# Minibinder interface with an Alicyclobacillus ABC transporter-related protein

Target sequence: MKPILKLEGVTKVYSSGTRHQMVLRDVNLSVFEGEFLAVVGPSGGGKSTLLNILGCLITPDNGSYFVHGKKVNWKSTRQLSHLRGGVLATVFQGFELVSHWAVSENVEVGLRMRSIPKGKRIQTVIEMLRKVGMVQHIHKYPNELSGGEQQRVAIARALCTDPQVLLADEPTGNLDPENTKEILAIFRNLHEQGKTIVMVTHDMKVAEQAQRVVTLRGGRLESGMGFGASDEYA

Starting binder, 72 residues: MSFKEILRELLMEIMEKVFKKKFKGREEITEGEIKLFRAKFLQINSLMAPDPDLELELTDEEIERFKKKLKQ

Folding the sequences together gives this model.
């Protein structure tokens, strides 16, 4: 079985004054189609950097990255744009909705930029909002929504381009326990429907929703809660 | 003004607010934090305006402008 995402020997270094911090150290990771993977570890331990490399938003300093077995060329703006806008979608802890746009307008923005006709956009928006339980709020504005509801809109927005992989960076970090449970149920349902999900979190209760858990510590990946080795059982 | 131009201006306004929320009161912002902020801009821009000719990263000048506005 081929991984849908594969990192080989990935390193990333940040400079702070005269010192260099190797935030990622020879990271090897395989994510398989339809897998729900959680990456856990301490704050500031490189989880966000790792997720952003997977999302093609940060360039690694060394190593290789493959999506569907095709090596990412970090100098190809066309390939990167295709990956960011159509294959990979990232959900952040902060929602970043346009406050003076209705829910529907926020969700459809990528479709509109791709010149998808209005009738098809409306159909897609309703479908995505149904997946997150927000159809009844299609005409509301962000300031009329709870934080949990805003996060659902952000998830629907990310789903609207039909990504193969959903990347989530602490997606429940701003939420109370009840809304956290509801958002995690959405991710579980998406996974059950076949979506590939990679989630970074510091919270083990959140990570337990995943099929596989790995730990990022000191810039290196370690085997996690024993559901599988870092790459595979065989 | 085209929809693409309107969207670009909205994105810059969003990122200014994000920058203020994240870094208000900070005396020093690390390279890593700036890289993560640029990544967030790039991700939102790619999701909202997926056009390789329009997917420009934040410039150093734009980052410095955001820093100046923190002190106002």
């Amino acid at each position: 079985m081929k991984p849908i995402l594969k990192l080989e020997g990935v390193t990333k270094v940040y400079s702070s004054g005269t010192r260099h911090q190797m935030v990622l150290r020879d990271v090897n990771l395989s994510v398989f189609e339809g897998e729900f993977l959680a990456v856990v570890g301490p704050s500031g331990g490189g989880k966000s950097t790792l997720l952003n490399i997977l999302g093609c938003l940060i360039t690694p300093d060394n190593g290789s990255y493959f999506v569907h077995g095709k090596k990412v060329n970090w100098k190809s703006t066309r390939q990167l744009s295709h990956l960011r806008g159509g294959v990979l979608a990232t959900v952040f802890q902060g929602f970043e909705l346009v406050s003076h746009w209705a829910v529907s307008e926020n969700v459809e923005v990528g479709l509109r930029m791709r010149s998808i006709p209005k009738g098809k956009r409306i159909q897609t928006v309703i479908e995505m909002l149904r997946k997150v339980g927000m159809v009844q709020h299609i005409h509301k504005y962000p300031n009329e929504l709870s934080g949990g509801e805003q996060q659902r809109v952000a998830i629907a927005r990310a789903l609207c381009t039909d990504p193969q992989v959903l990347l989530a960076d602490e997606p429940t970090g701003n939420l109370d326990p009840e809304n956290t449970k509801e958002i995690l149920a959405i991710f579980r349902n998406l996974h059950e429907q076949g979506k590939t999900i990679v989630m970074v979190t510091h919270d083990m209760k959140v990570a337990e929703q995943a099929q596989r858990v790995v730990t990022l510590r000191g810039g290196r990946l370690e085997s996690g809660m024993g559901f599988g080795a870092s790459d595979e059982y065989a | 003004m085209s929809f693409k131009e309107i969207l670009r201006e909205l994105l810059m306004e969003i990122m200014e607010k994000v920058f203020k929320k994240k870094f208000k009161g900070r005396e020093e912002i690390t390279e890593g934090e700036i890289k993560l902020f640029r990544a967030k801009f790039l991700q939102i821009n790619s999701l909202m305006a997926p056009d390789p000719d329009l997917e420009l990263e934040l410039t150093d000048e734009e980052i410095e402008r955001f820093k100046k506005k923190l002190k106002q």

The binder meets the target with two helices and a loop. Helix 2 runs from target Tyr14, past Leu57 and Ile58, to Phe92, Glu96 and Val109. Helix 1 lies against target Trp101 and Met113, and the loop after helix 2 reaches target Ser81, Arg84 and Arg114.

All structures and binding outcomes here are computed, not measured. Each step makes a substitution in the working design, the best variant up to that point.

## The two helices

Step 1 is G32Q in helix 2, where the glycine only grazes target Tyr14. The variant is predicted to bind better and becomes the working design. Gln32 rests against Tyr14, probably covering surface that glycine leaves bare, although binder Glu31 loses its packing against target Ser15.

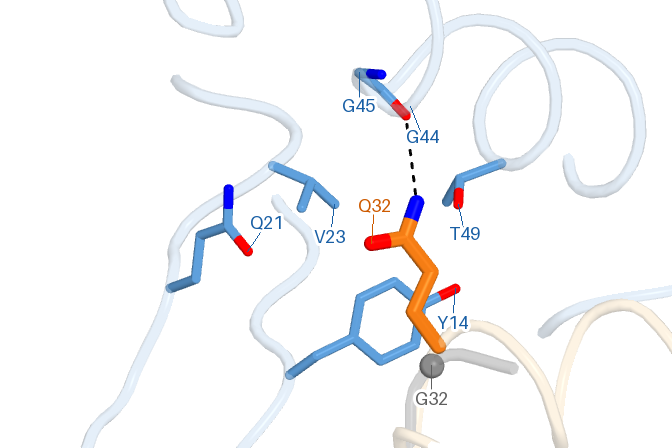
G32Q, with the old residue gray, the new one orange and target residues, including Tyr14 and Thr49, blue. These views use one predicted model apiece and draw its polar contacts as dashes; the text counts only contacts that most of the models share.

Step 2, L42F, replaces a helix 2 leucine that sits against target Leu57 and Arg84. It ranks far worse, so leucine stays. The phenylalanine hardly reaches Leu57 and loses Arg84, while binder Lys4 and Leu7 lose target Met113. Despite some new contacts elsewhere, the rigid ring appears to fit poorly.

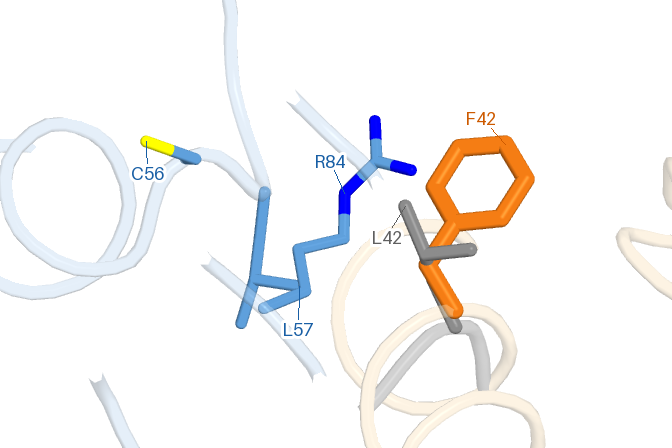
L42F beside target Cys56, Leu57 and Arg84.

In step 3, F3L changes a helix 1 residue touching target Arg112 and Met113. The substitution is predicted to improve binding and is kept. Leu3 retains only Met113, and other contacts shift: binder Pro50, for example, gains target Gly85. A smaller aliphatic side chain may settle more easily against the methionine, but the contacts offer no clear explanation.

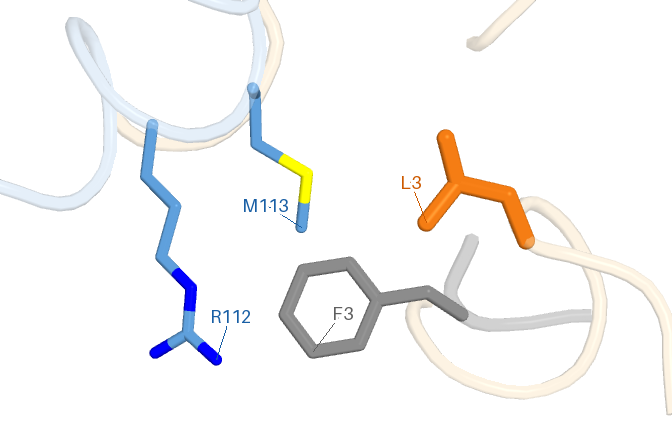
F3L with target Arg112 and Met113.

## The loop and the end of helix 2

Step 4 makes D51F in the loop, where the aspartate has only glancing contact with target Ser81. It ranks about level with the working design and is not adopted. Phe51 is equally peripheral. Elsewhere, binder Leu47 gains a backbone hydrogen bond to target Arg114, possibly offsetting losses that include the salt bridge from binder Glu55 to target Arg84.

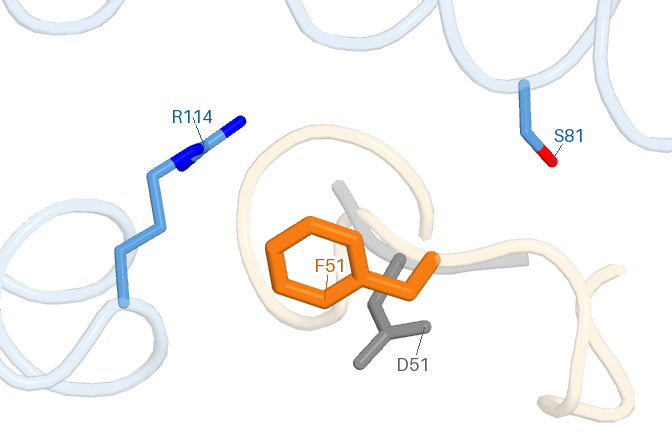
D51F near target Ser81 and Arg114.

Binder Met48, at the end of helix 2, leans on target Val109, and step 5 changes it with M48H. This variant scores far below the working design and is dropped. It cannot be placed reliably on the target, so its contacts are unknown. A polar ring is plausibly a poor replacement for a flexible, nonpolar chain next to valine.

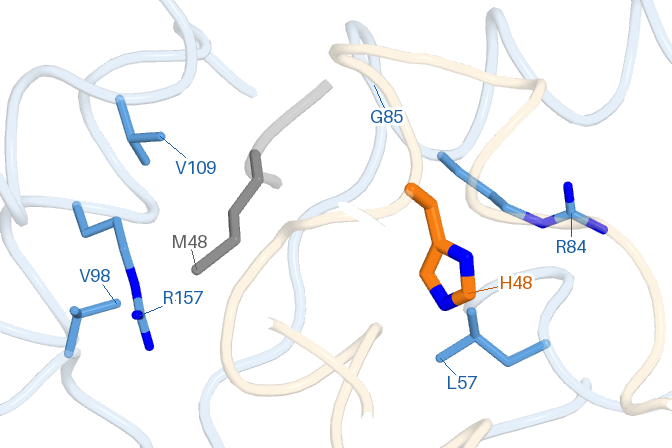
M48H laid onto the earlier design's pose, with target Val98, Val109 and Arg157.

Step 6, M48G, removes that same side chain from beside target Val109. The variant is predicted to bind far worse, and Met48 remains. Again, no dependable binding arrangement emerges. Glycine may weaken the helix, but the simplest reading of both substitutions is that methionine's hydrophobic packing matters.

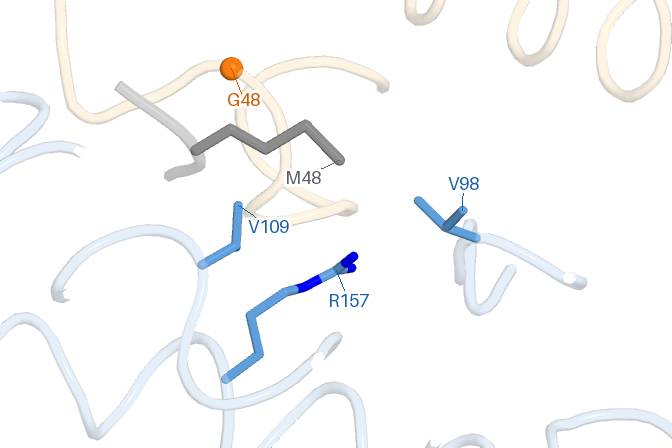
M48G overlaid on the earlier design's pose, near target Val98, Val109 and Arg157.

## The flanks of the interface

Step 7 is L10Y in helix 1, where leucine contacts target Val98 and Trp101. It is expected to reduce affinity and is set aside. Tyr10 keeps Trp101 but trades Val98 for target His100. The longer, more polar side chain probably matches this hydrophobic patch less well.

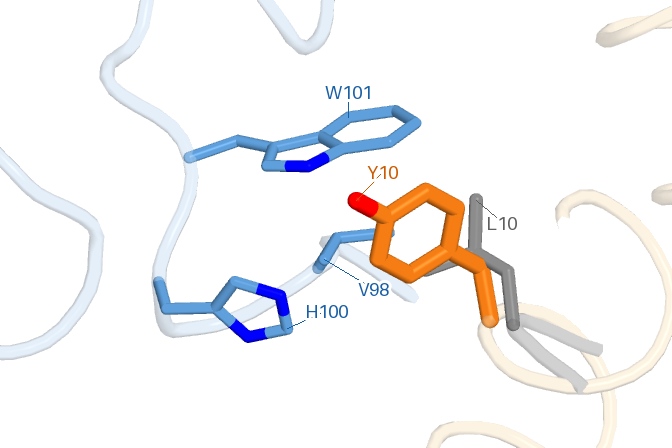
L10Y with target Val98, His100 and Trp101.

With D51P, step 8 returns to the loop aspartate that skims target Ser81. The variant ranks far worse and is discarded. Its position on the target is uncertain. The substitution puts three prolines in a row, at binder positions 50 to 52, so restriction of the backbone is a likelier cause than a lost side-chain contact.

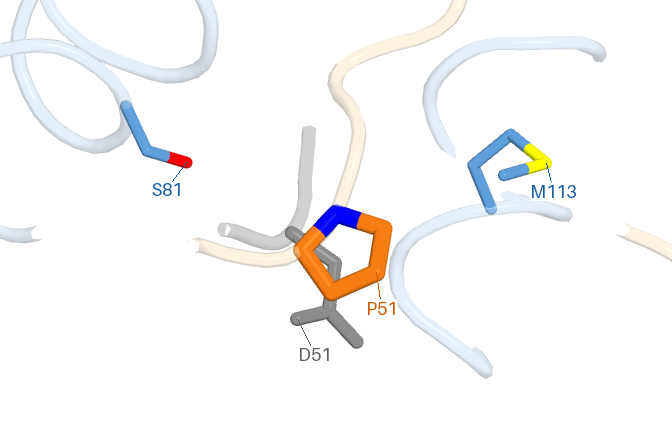
D51P with target Ser81 and Met113.

Step 9, E31H, alters a helix 2 glutamate that lies against target Tyr14 and Ser15 and hydrogen bonds to the Ser15 backbone. It is predicted to impair binding severely, so Glu31 stays. No trustworthy model of the complex results. Histidine may be unable to reproduce the carboxylate's hydrogen bond, which could anchor this end of the helix.

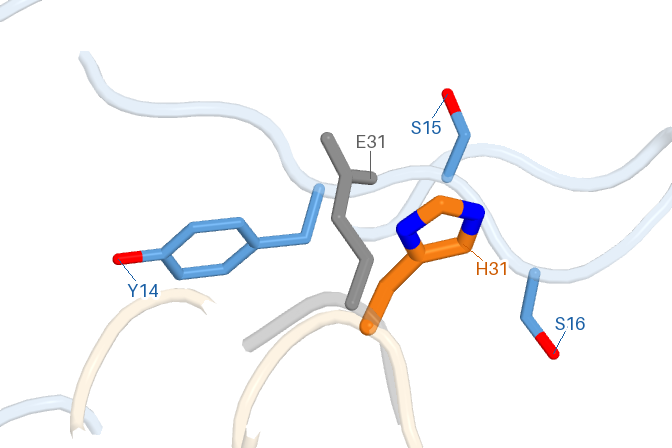
E31H placed on the earlier design's pose, beside target Tyr14, Ser15 and Ser16.

## The middle of helix 2 and the loop

Step 10 introduces L42S at the leucine touching target Leu57 and Arg84. The result scores far below the working design and is not kept. Ser42 has only marginal contact with Leu57 and none with Arg84. Serine is presumably too short and polar to cover them as leucine does.

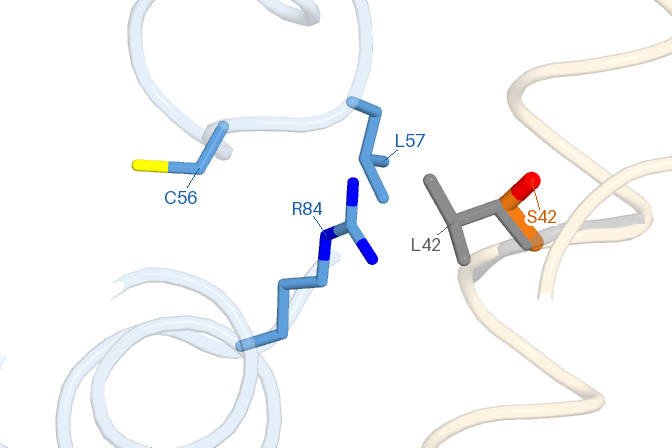
L42S next to target Cys56, Leu57 and Arg84.

In step 11, D51S replaces the aspartate at the fringe of target Ser81. Predicted binding is essentially unchanged, and Asp51 is retained. Serine makes the same faint contact. Since phenylalanine is also tolerated and proline is not, this position seems to depend more on backbone freedom than on size or charge.

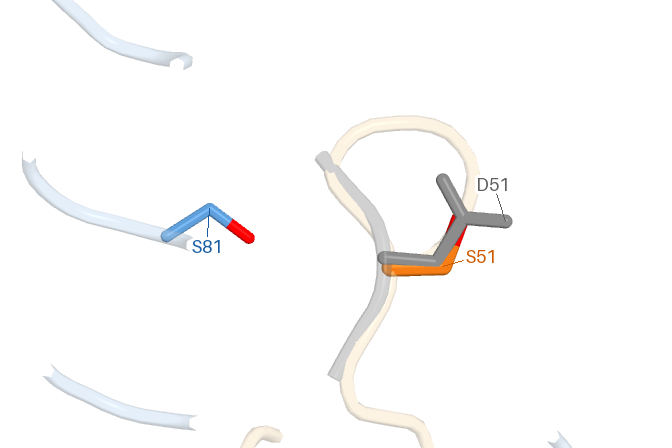
D51S beside target Ser81.

Step 12 repeats L42F, now with Leu3 in the binder and Leu42 still against target Leu57 and Arg84. The variant is predicted to bind far worse and is dropped. Phe42 again only brushes Leu57. With both a larger and a smaller residue losing the same packing, the site appears to favor leucine's particular shape.

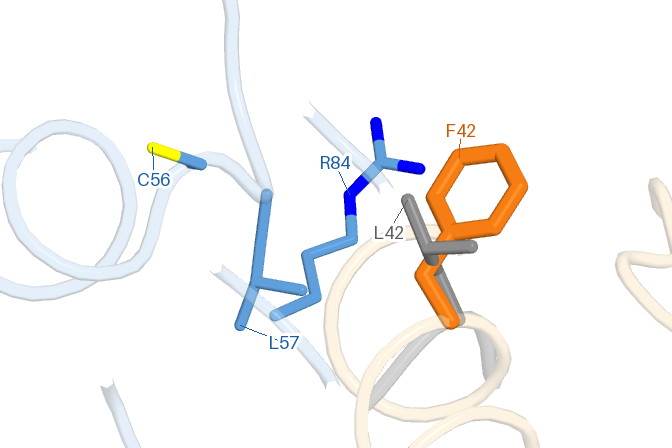
L42F with target Cys56, Leu57 and Arg84.

Step 13 is I44L, at an isoleucine that contacts target Phe92 and Glu96. It ranks better and joins the working design. Leu44 keeps only Glu96, so added contacts do not explain the gain. Leucine generally suits a helix better than beta-branched isoleucine does, which may contribute.

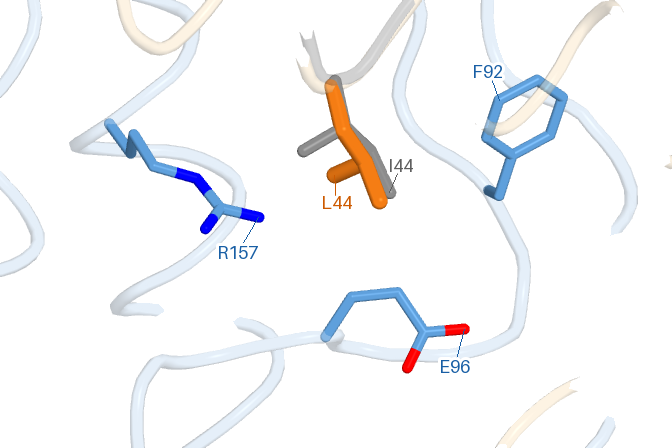
I44L among target Phe92, Glu96 and Arg157.

Step 14, L36E, puts a charge where leucine rests on target Ser48. The ranking hardly moves, and Leu36 stays. Glu36 lightly touches target Ser48, Thr49, Asn52 and Ile58, while binder Val18 gains target Glu96. The largely polar surroundings seem to accept a carboxylate without rewarding it.

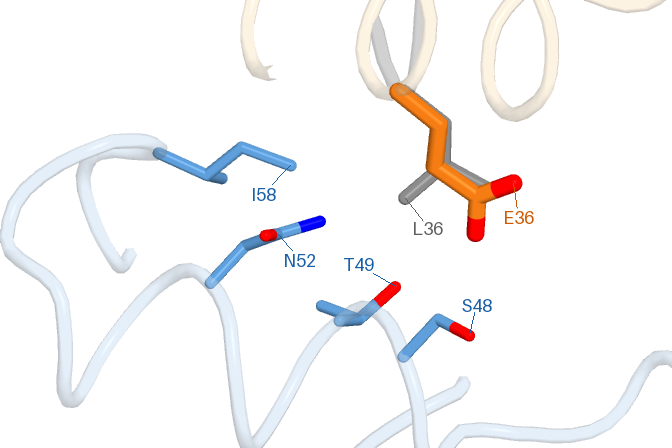
L36E with target Ser48, Thr49, Asn52 and Ile58.

## Around target Trp101 and Tyr14

Step 15 applies L10Y to the design carrying Leu44, in which Leu10 still meets target Val98 and Trp101. It is expected to reduce affinity sharply and is rejected. Tyr10 once more exchanges Val98 for target His100, and new contacts elsewhere do not compensate. Both tests suggest that leucine's fit against Val98 matters.

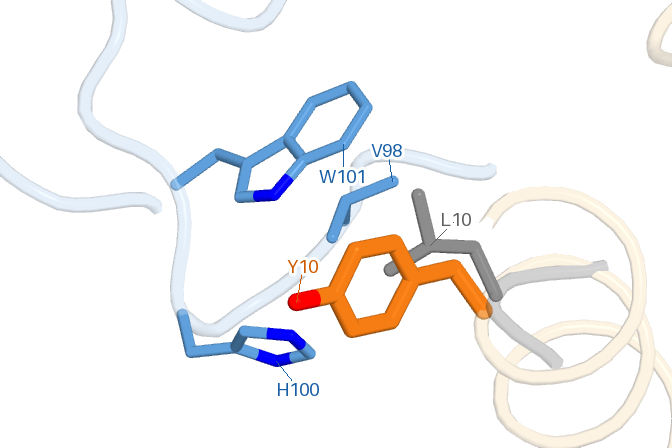
L10Y beside target Val98, His100 and Trp101.

Step 16, K35E, reverses the charge of a helix 2 residue lying against target Tyr14. The variant scores above the working design and replaces it. Glu35 forms a salt bridge with target Lys12, hydrogen bonds to Tyr14 and contacts both Tyr14 and Ile58. Binder Gln32 also gains a hydrogen bond to target Thr49. Charge complementarity is the likely reason, since some earlier models place the binder's lysine close to the similarly positive Lys12.

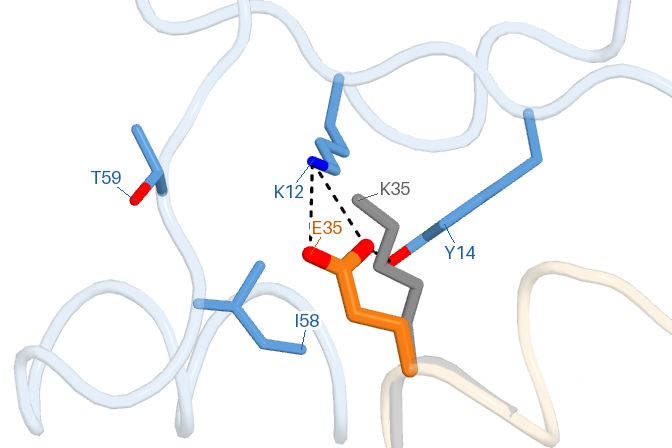
K35E with target Lys12, Tyr14, Ile58 and Thr59.

In step 17, Q32E changes the glutamine that touches target Tyr14 and hydrogen bonds to target Thr49 and the Gly45 backbone. It is predicted to bind about equally well, so Gln32 remains. Glu32 keeps the Tyr14 and Thr49 interactions, loses the Gly45 bond and adds contact with target Val23. Length and hydrogen bonding may count for more here than charge.

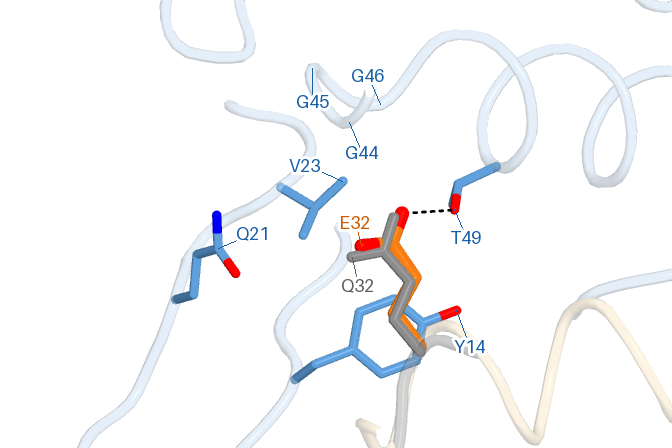
Q32E near target Tyr14, Val23, Gly45 and Thr49.

## The whole interface

The best design carries F3L/G32Q/K35E/I44L. It is predicted to bind far better than the start, and its interface is modelled with confidence.

Final sequence: MSLKEILRELLMEIMEKVFKKKFKGREEITEQEIELFRAKFLQLNSLMAPDPDLELELTDEEIERFKKKLKQ

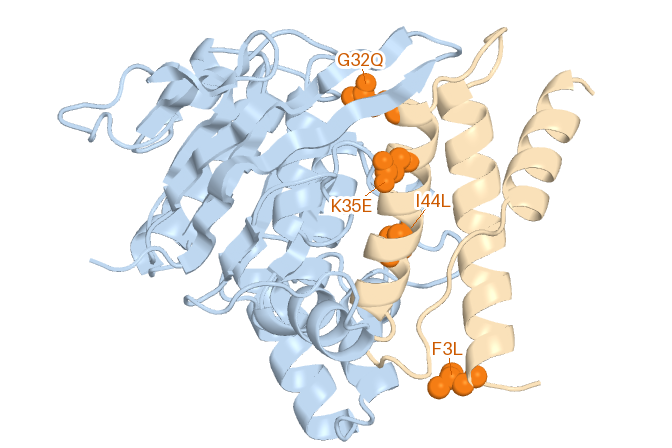
The final complex, with the target pale blue, the binder pale orange and side chains that differ from the start as orange spheres.

The predictions favor a binder whose helix 2 is polar at one end and more hydrophobic toward the other. Around target Tyr14, they favor binder Glu31 for the target Ser15 backbone, glutamine or glutamate at position 32, and glutamate at 35 opposite target Lys12. Farther along, they favor binder Leu42 against target Leu57 and Arg84, leucine over isoleucine at 44, and binder Met48 against target Val109. On helix 1, leucine is preferred both at position 3, by target Met113, and at 10, by target Val98 and Trp101.

Binder Lys40 forms a modelled salt bridge with target Glu96, and binder Gln43 hydrogen bonds to the target Thr90 backbone, though neither is tested by substitution. Binder position 36 tolerates glutamate, and 51 accepts serine or phenylalanine. The predictions argue against phenylalanine or serine at 42, histidine or glycine at 48, histidine at 31, tyrosine at 10, lysine at 35 and proline at 51.